Redesigning a nanobody against an LprI domain protein

The target is a lysozyme inhibitor LprI N-terminal domain-containing protein from Microbulbifer thermotolerans: MKKILLFLSVMSANSACAFNIDEIDKECSKGLIDEMLSCYQSYNDELDELIKEKIEDAKVNYENPKLAIDTQPLWESYINKWCSGRNRLSGGWGQLVYYNCIVDHKIMRLEQLNKYYCTDNGCGKKI

The starting nanobody, numbered sequentially along the chain, is: QVQLQESGGGSVQAGGSLTLSCAASGYIVKDYIMGWFRQAPGKENEGVAAISRHDGSTTYADSVKGRFTISRDNAKDTVYLRMNSLKPEDTAIYYCASLRLYTSKYPAEEYWGQGTQVTVSS

The two are predicted to dock like this:
Amino acid sequence: MKKILLFLSVMSANSACAFNIDEIDKECSKGLIDEMLSCYQSYNDELDELIKEKIEDAKVNYENPKLAIDTQPLWESYINKWCSGRNRLSGGWGQLVYYNCIVDHKIMRLEQLNKYYCTDNGCGKKI
Amino acid sequence: QVQLQESGGGSVQAGGSLTLSCAASGYIVKDYIMGWFRQAPGKENEGVAAISRHDGSTTYADSVKGRFTISRDNAKDTVYLRMNSLKPEDTAIYYCASLRLYTSKYPAEEYWGQGTQVTVSS
């Protein structure tokens, strides 16, 4: 248990906050349905924390943090409706499809935030 | 287009055995999570057994552990559910289902068979 959790944390750090849905699918598509769901929920929780941290970083260190702040609740409402609308199932299989969809969208959001609020001086991206 | 077709359902007395088959056409079974679900009258769908696409590991609902076995034959693109020591509580429509989760290469896909009735009399 402890070694598995440490391994997952190390892999996430080694990806430099870059997440790959293909690697997540490979890791989380094993074992019991409850274990698969727990695996996706763990990535969901980690992505939530990273998105939160990036928005806080934007507030302190960037010229236009309101773009992230104002769009975040709209984006959350959108992905919840989108990922729920794709779910035809009840129970654990339906939750698995939902969280797989949610995790993929949260990866894209984190990438979007990192791209706009980049660390280089030359990030003059259009909005 | 992917199609799933169940067979092997029927009536059996308690303590008996049945083997369900799920023949897939239009794709390679090993690339999907394959599962058996059942729906008894007045109840929601219940996952019964699943087989992982990556390592072929199997999982079972607690109510069927030790009695049911899921397996697959990749050469025939067929998944099986061997049901032993059947109980009246196992009476349901049994569905084969396949799921491919969202990846960079593939959209999420799920497919369901039409279902096959299993009836276990006391």

All structures here, and all judgments of whether binding rises, falls or holds, are computed rather than measured.

After I33R/T59S/Y102L/E110L, predicted affinity is higher, and this first candidate becomes the working design. The starting nanobody has no reliable placement on the target, but this one does. Arg33 in CDR1 hydrogen-bonds to the target's Gly31 backbone and rests against Met36, while Ser59 in CDR2 lies against Gly31 and Leu32. In CDR3, Leu102 makes a backbone hydrogen bond to target Asn100 and touches Asp104, and Leu110 meets Leu89 and Trp93. Leucine plausibly suits that greasy pair better than glutamate, though the four mutations share the credit.

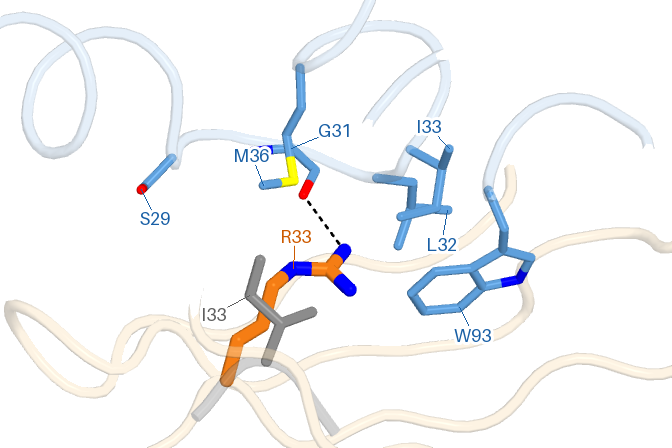
I33R beside target Gly31 and Met36, with the old side chain gray, the new one orange and target residues blue. Each close-up shows one of several predicted models, with close polar atoms joined by dashes; only those that persist from model to model count as bonds in the text.

With R53K/S104M, affinity will probably fall sharply. In the working design, CDR2's Arg53 forms a salt bridge with target Asp25, and CDR3's Ser104 hydrogen-bonds to Asp22 through both backbone and side chain. The candidate cannot be placed reliably. Lysine keeps the charge but not arginine's geometry, and methionine has no hydroxyl, so either could be responsible.

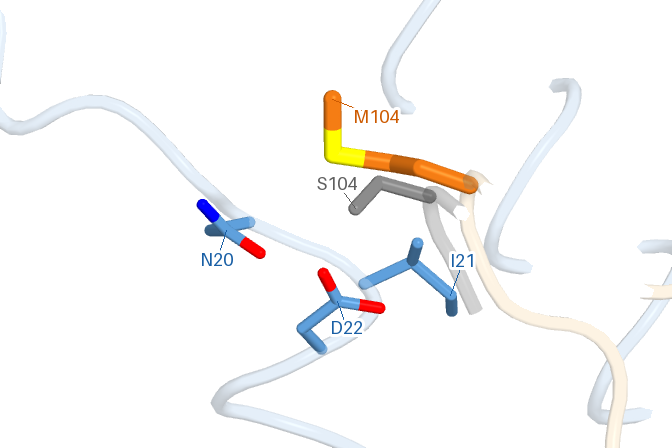
S104M near target Asn20, Ile21 and Asp22.

For the binder carrying L99R/L102M, predicted association is strongly disfavored relative to the working design. These CDR3 leucines sit against target Trp93 and beside Asn100 and Asp104, respectively, and without them no convincing binding mode emerges. A charge next to the tryptophan ring may be costly, but the methionine could also contribute.

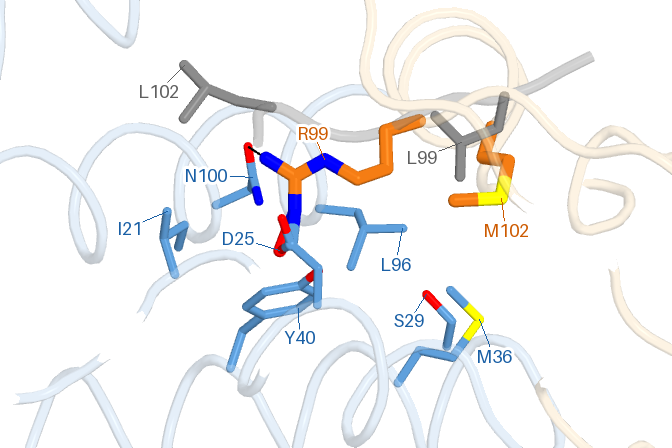
L99R/L102M, with target residues including Met36, Leu96 and Asn100.

The predicted outcome of I28T/H54Y is an improvement, and both mutations are carried forward. Position 28 in CDR1 makes no lasting contact either way. In CDR2, His54 hydrogen-bonds to target Asp25 and Ser29 and touches Lys26. Tyr54 keeps the bond to Asp25 and spreads against all three residues. That broader coverage is the likelier explanation, although it is not tested alone.

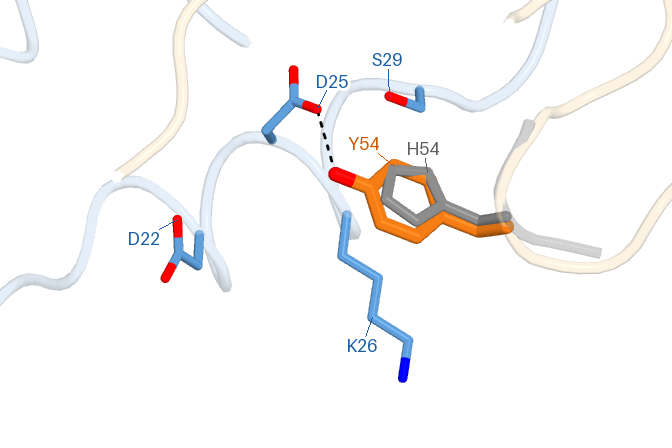
H54Y beside target Asp25, Lys26 and Ser29.

As for R33Y/L99K/L101V/L102D, this candidate is expected to bind far more loosely, and it finds no dependable position. It alters Arg33 and three CDR3 leucines, including Leu101, which nestles among target Tyr40, Leu96, Val97 and Asn100. Valine may underfill that largely hydrophobic site, and Asp102 could repel target Asp104.

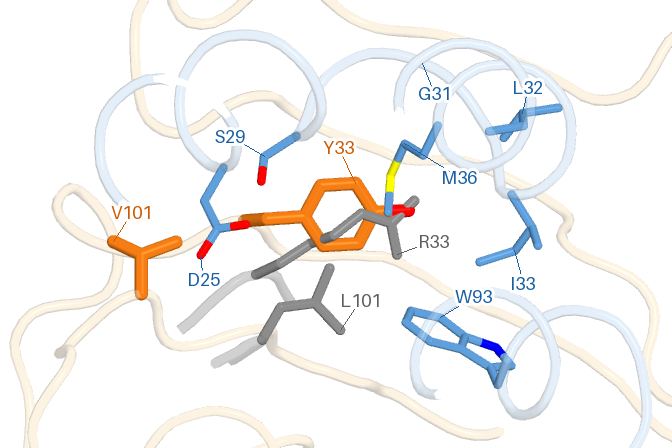
R33Y and L101V, with target residues including Gly31, Met36 and Trp93.

After S52N, predicted affinity is about the same, so the working design keeps its serine. Ser52 in CDR2 only grazes target Ser29, whereas asparagine hydrogen-bonds to that residue's backbone. The new bond may merely repay the cost of taking these polar groups out of water.

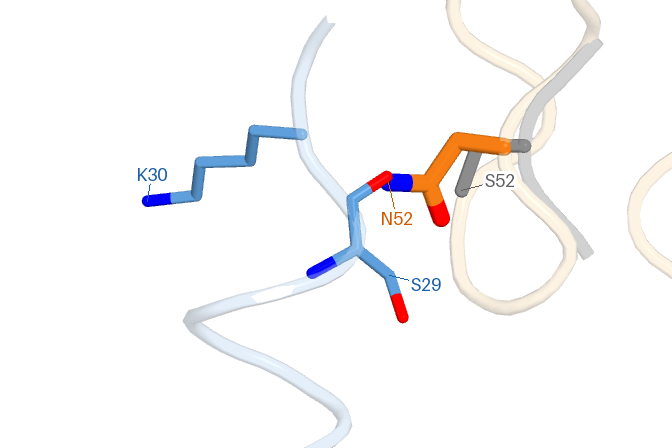
S52N near target Ser29 and Lys30.

With S52L/R53Y/Y54D/L110Y, affinity will probably drop steeply, and the modelled placement becomes unreliable. CDR2 gives up the arginine and tyrosine that engage target Asp25 and acquires an aspartate that could repel it. Bulkier residues at 52, near target Ser29, and at 110, near Leu89 and Trp93, may add to the damage.

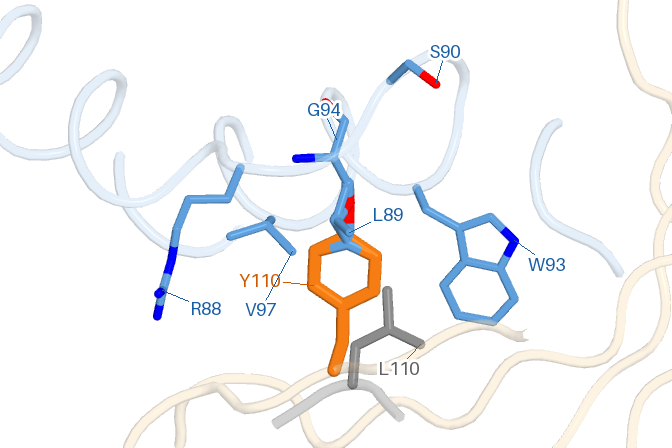
L110Y near target Leu89 and Trp93.

For the binder carrying S52V, predicted association is disfavored. Valine makes fuller contact with target Ser29 than serine does, and the binder's Arg33 gains a hydrogen bond to the Ser29 backbone. These gains don't explain the loss, but a nonpolar branch may be a poor neighbor for this polar loop.

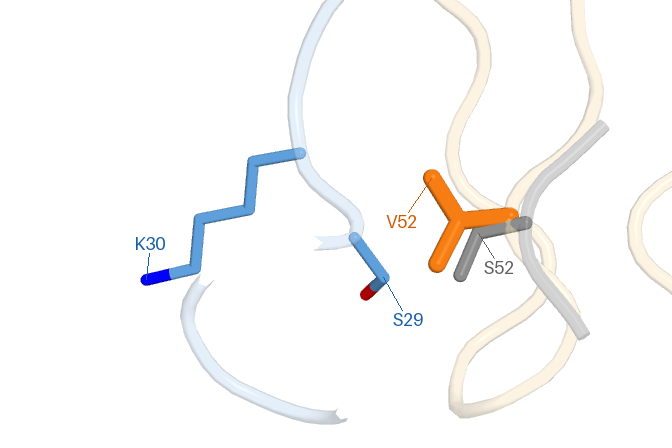
S52V beside target Ser29 and Lys30.

The computed outcome of Y54H/S59T, which restores two starting residues, is a loss. Thr59 touches target Gly31 and Leu32 just as serine does. His54 keeps the hydrogen bond to Asp25 and the contact with Lys26, but no longer lies against Asp25 and Ser29. This again points toward tyrosine at 54, without clearing the threonine.

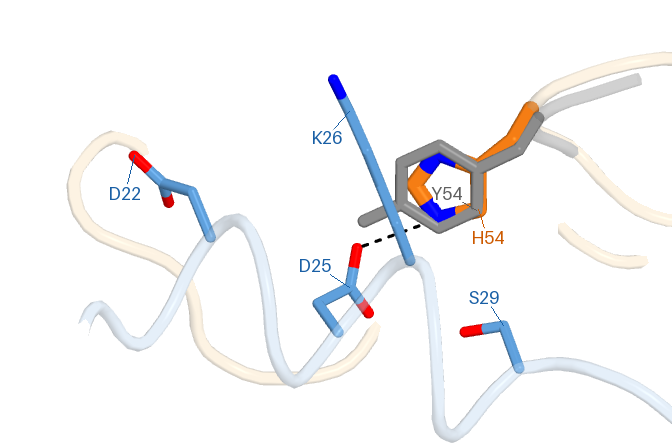
Y54H near target Asp25, Lys26 and Ser29.

S52G/Y54K/S59L/L101F is predicted to bind much more loosely, with no trustworthy arrangement on the target. Three mutations rework the part of CDR2 facing target Asp25 through Leu32, removing the tyrosine ring. The fourth puts phenylalanine where Leu101 fits against Tyr40, Leu96 and Val97. Crowding there is one possible cause among several.

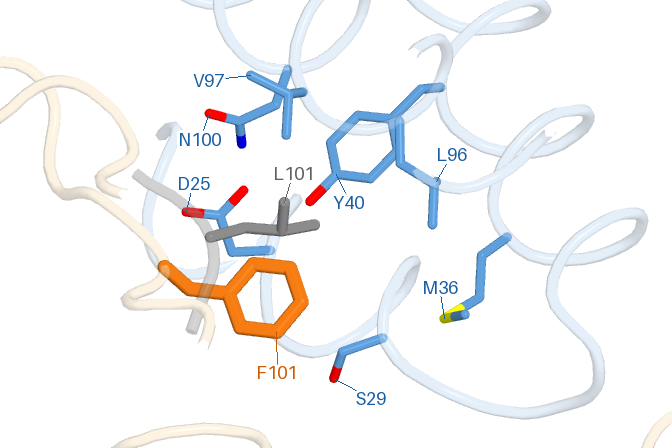
L101F near target Tyr40, Leu96, Val97 and Asn100.

After Y54G/S104H, predicted affinity is much lower. His104 preserves serine's hydrogen bonding to target Asp22 and also touches Ile21, but Gly54 just brushes Ser29, leaving tyrosine's contacts with Asp25 and Lys26 unfilled. The binder shifts, with its Arg33 reaching target Trp93 and its Leu99 reaching Val97, while Arg33 and Ser59 both lose Gly31. Removing the ring is the more obvious suspect, though histidine could also drive the shift.

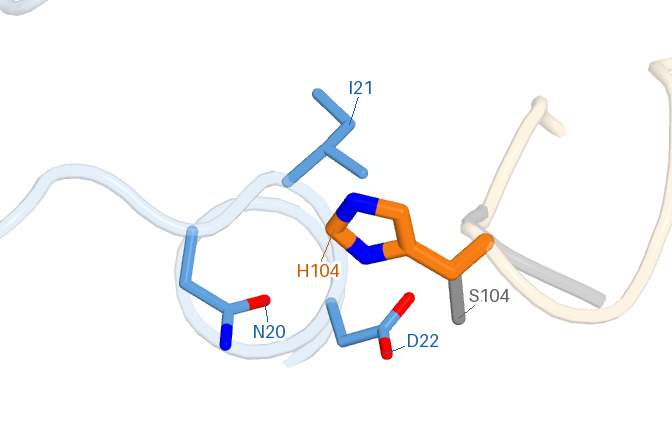
S104H beside target Ile21 and Asp22.

With R33N, affinity will probably stay put, and the working design retains arginine. Asparagine trades the hydrogen bond to the target's Gly31 backbone and the contact with Met36 for a bond to the Ser29 backbone, which the binder's Ser52 now bonds to as well. A positive charge therefore seems dispensable here when other hydrogen bonds to the loop are available.

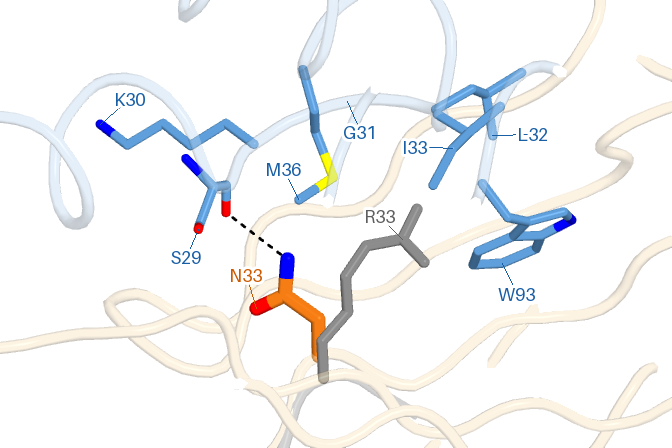
R33N near target Ser29, Gly31 and Met36.

For the binder carrying T103R/S104N in CDR3, modelled association is heavily disfavored. Thr103 simply rests against target Asp25, while Arg103 touches Ile21 and forms salt bridges with Asp22, Asp25 and Asp104. The binder also gains hydrogen bonds from Ser52 to target Ser29 and from the Leu102 backbone to Arg86. But Asn104 leaves Asp22 and only skims Arg86, Arg53 and Tyr54 lose their bonds to Asp25, and Ser59 loses Leu32. The new salt bridges appear to displace a better network.

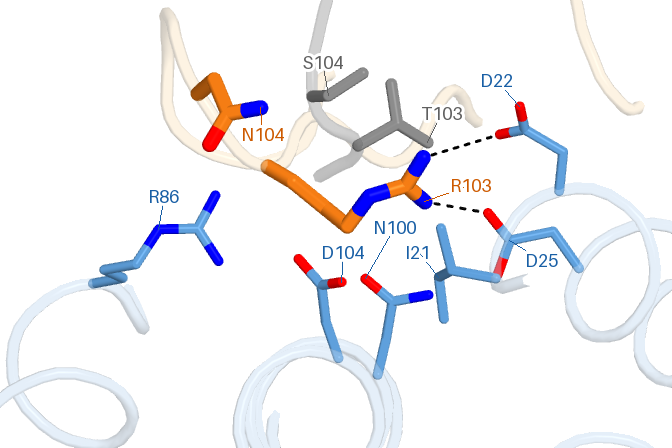
T103R/S104N with target Asp22, Asp25, Arg86 and Asp104, the old binder laid onto the new pose.

The predicted outcome of S52I/Y54K/L99Y/L102S is a large loss, and the complex cannot be modelled with confidence. Isoleucine brings a nonpolar branch to target Ser29, as valine did, and lysine removes the ring beside Asp25 and Lys26. The leucines next to target Trp93 and Asp104 go too, so the blame cannot be apportioned.

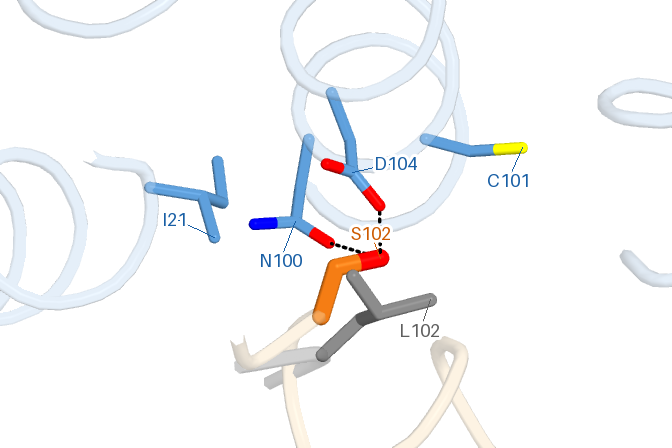
L102S near target Asn100 and Asp104.

As for S52L alone, it is expected to bind far more loosely. Leucine presses against target Ser29, which serine hardly reaches, and the binder's Arg33 gains a bond to the Ser29 backbone. Elsewhere, framework Trp112 loses contact with target Leu89. Because the similarly sized asparagine is tolerated, the trouble at 52 seems to be nonpolar bulk rather than size alone.

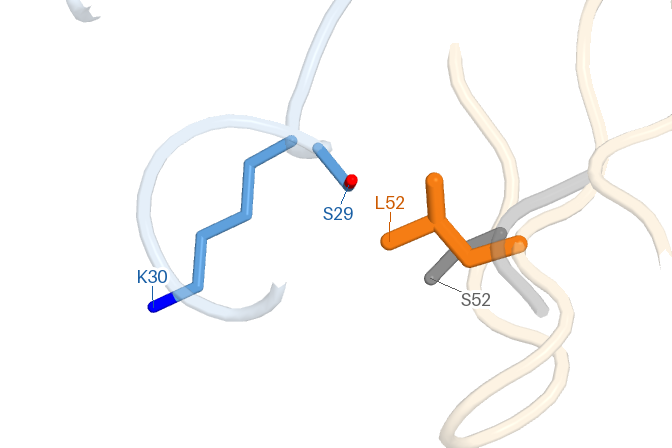
S52L beside target Ser29 and Lys30.

After T28P/S59T/L102S/L110E, predicted affinity is far lower. Position 28 still makes no lasting contact, and Thr59 keeps target Leu32 but loses Gly31. Ser102 retains the backbone bond to Asn100 and adds a side-chain bond, yet gives up Asp104. Glu110 touches Leu89 but not Trp93. Lost nonpolar contact probably matters, though proline could also distort CDR1.

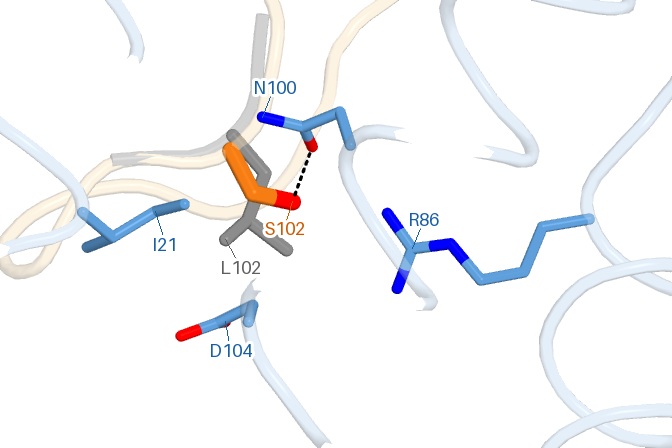
L102S with target Ile21, Arg86, Asn100 and Asp104.

With A97Y, affinity will probably increase, and the mutation joins the working design. Ala97, at the base of CDR3, already touches target Trp93, but tyrosine offers a whole aromatic ring, which likely covers the tryptophan better. The binder's Leu99 loses its own contact with Trp93, and Arg33 gains a hydrogen bond to the target's Ser29 backbone. Here the gain belongs to a single mutation.

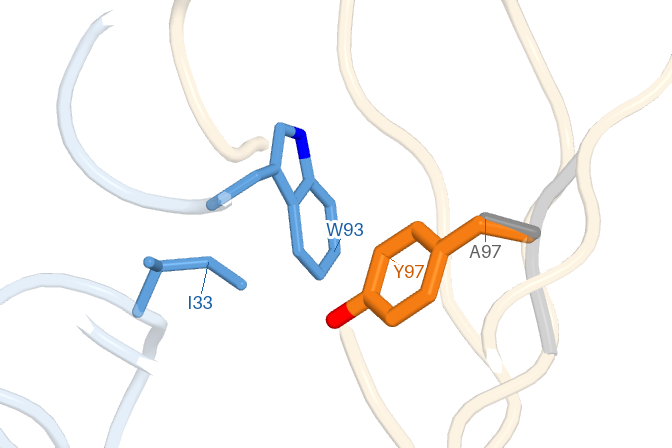
A97Y near target Ile33 and Trp93.

For the binder carrying Y54S/L101I/S104Y/L110K, predicted association is strongly disfavored, and no credible binding mode remains. The candidate removes the ring beside target Asp25, reshapes the side chain among Tyr40, Leu96 and Val97, adds bulk at Asp22 and brings a charge to Trp93. Any of these could unseat it.

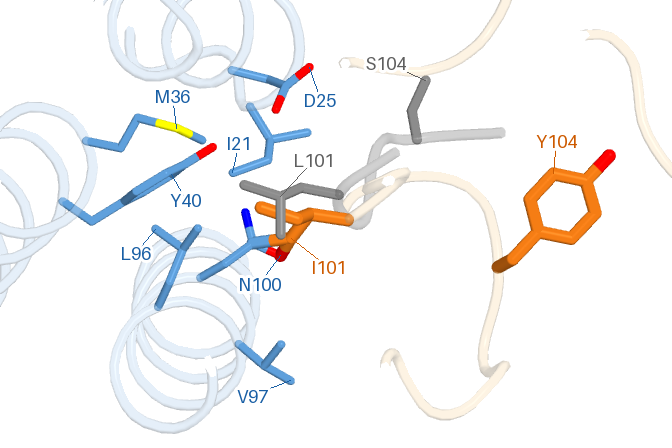
L101I and S104Y, with target residues including Ile21, Tyr40, Leu96 and Val97.

The best design overall is the A97Y candidate, which carries I28T/I33R/H54Y/T59S/A97Y/Y102L/E110L. It is predicted to bind far better than the starting nanobody, with moderate confidence in the modelled interface. Its sequence is: QVQLQESGGGSVQAGGSLTLSCAASGYTVKDYRMGWFRQAPGKENEGVAAISRYDGSTSYADSVKGRFTISRDNAKDTVYLRMNSLKPEDTAIYYCYSLRLLTSKYPAELYWGQGTQVTVSS

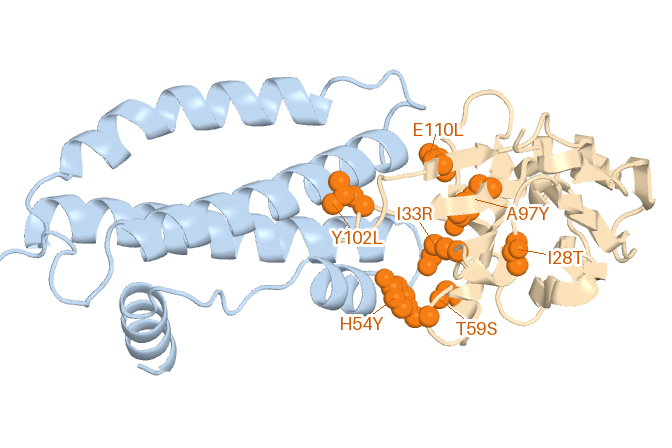
The final complex, with the target pale blue, the binder pale orange and side chains that differ from the start as orange spheres.

The predictions favor a binder that covers the target's hydrophobic surfaces with aromatic and leucine side chains. Target Trp93 is met by the binder's Tyr97, Leu110 and framework Phe37, with Trp112 against nearby Leu89. The binder's Leu101 sits among target Tyr40, Leu96, Val97 and Asn100, and Leu102 bonds to Asn100 through its backbone. Of these positions, only 97 is supported by a single mutation.

On the target's acidic side, the predictions favor well-placed polar partners: Arg53 and Tyr54 for Asp25, Thr103 alongside them, and Ser104 for Asp22. The target loop from Ser29 to Leu32 suits hydrogen-bond donors, with arginine or asparagine at binder position 33, serine or asparagine at 52, and serine at 59.

The clearest thing to avoid is a branched nonpolar side chain at 52. Candidates that remove the ring at 54, put a charge at 99 or 110, or replace Leu101, Leu102 or Ser104 also fare worse in the predictions, though always alongside other mutations. Extra salt bridges are not favored when they come at the expense of the existing network around target Asp22 and Asp25.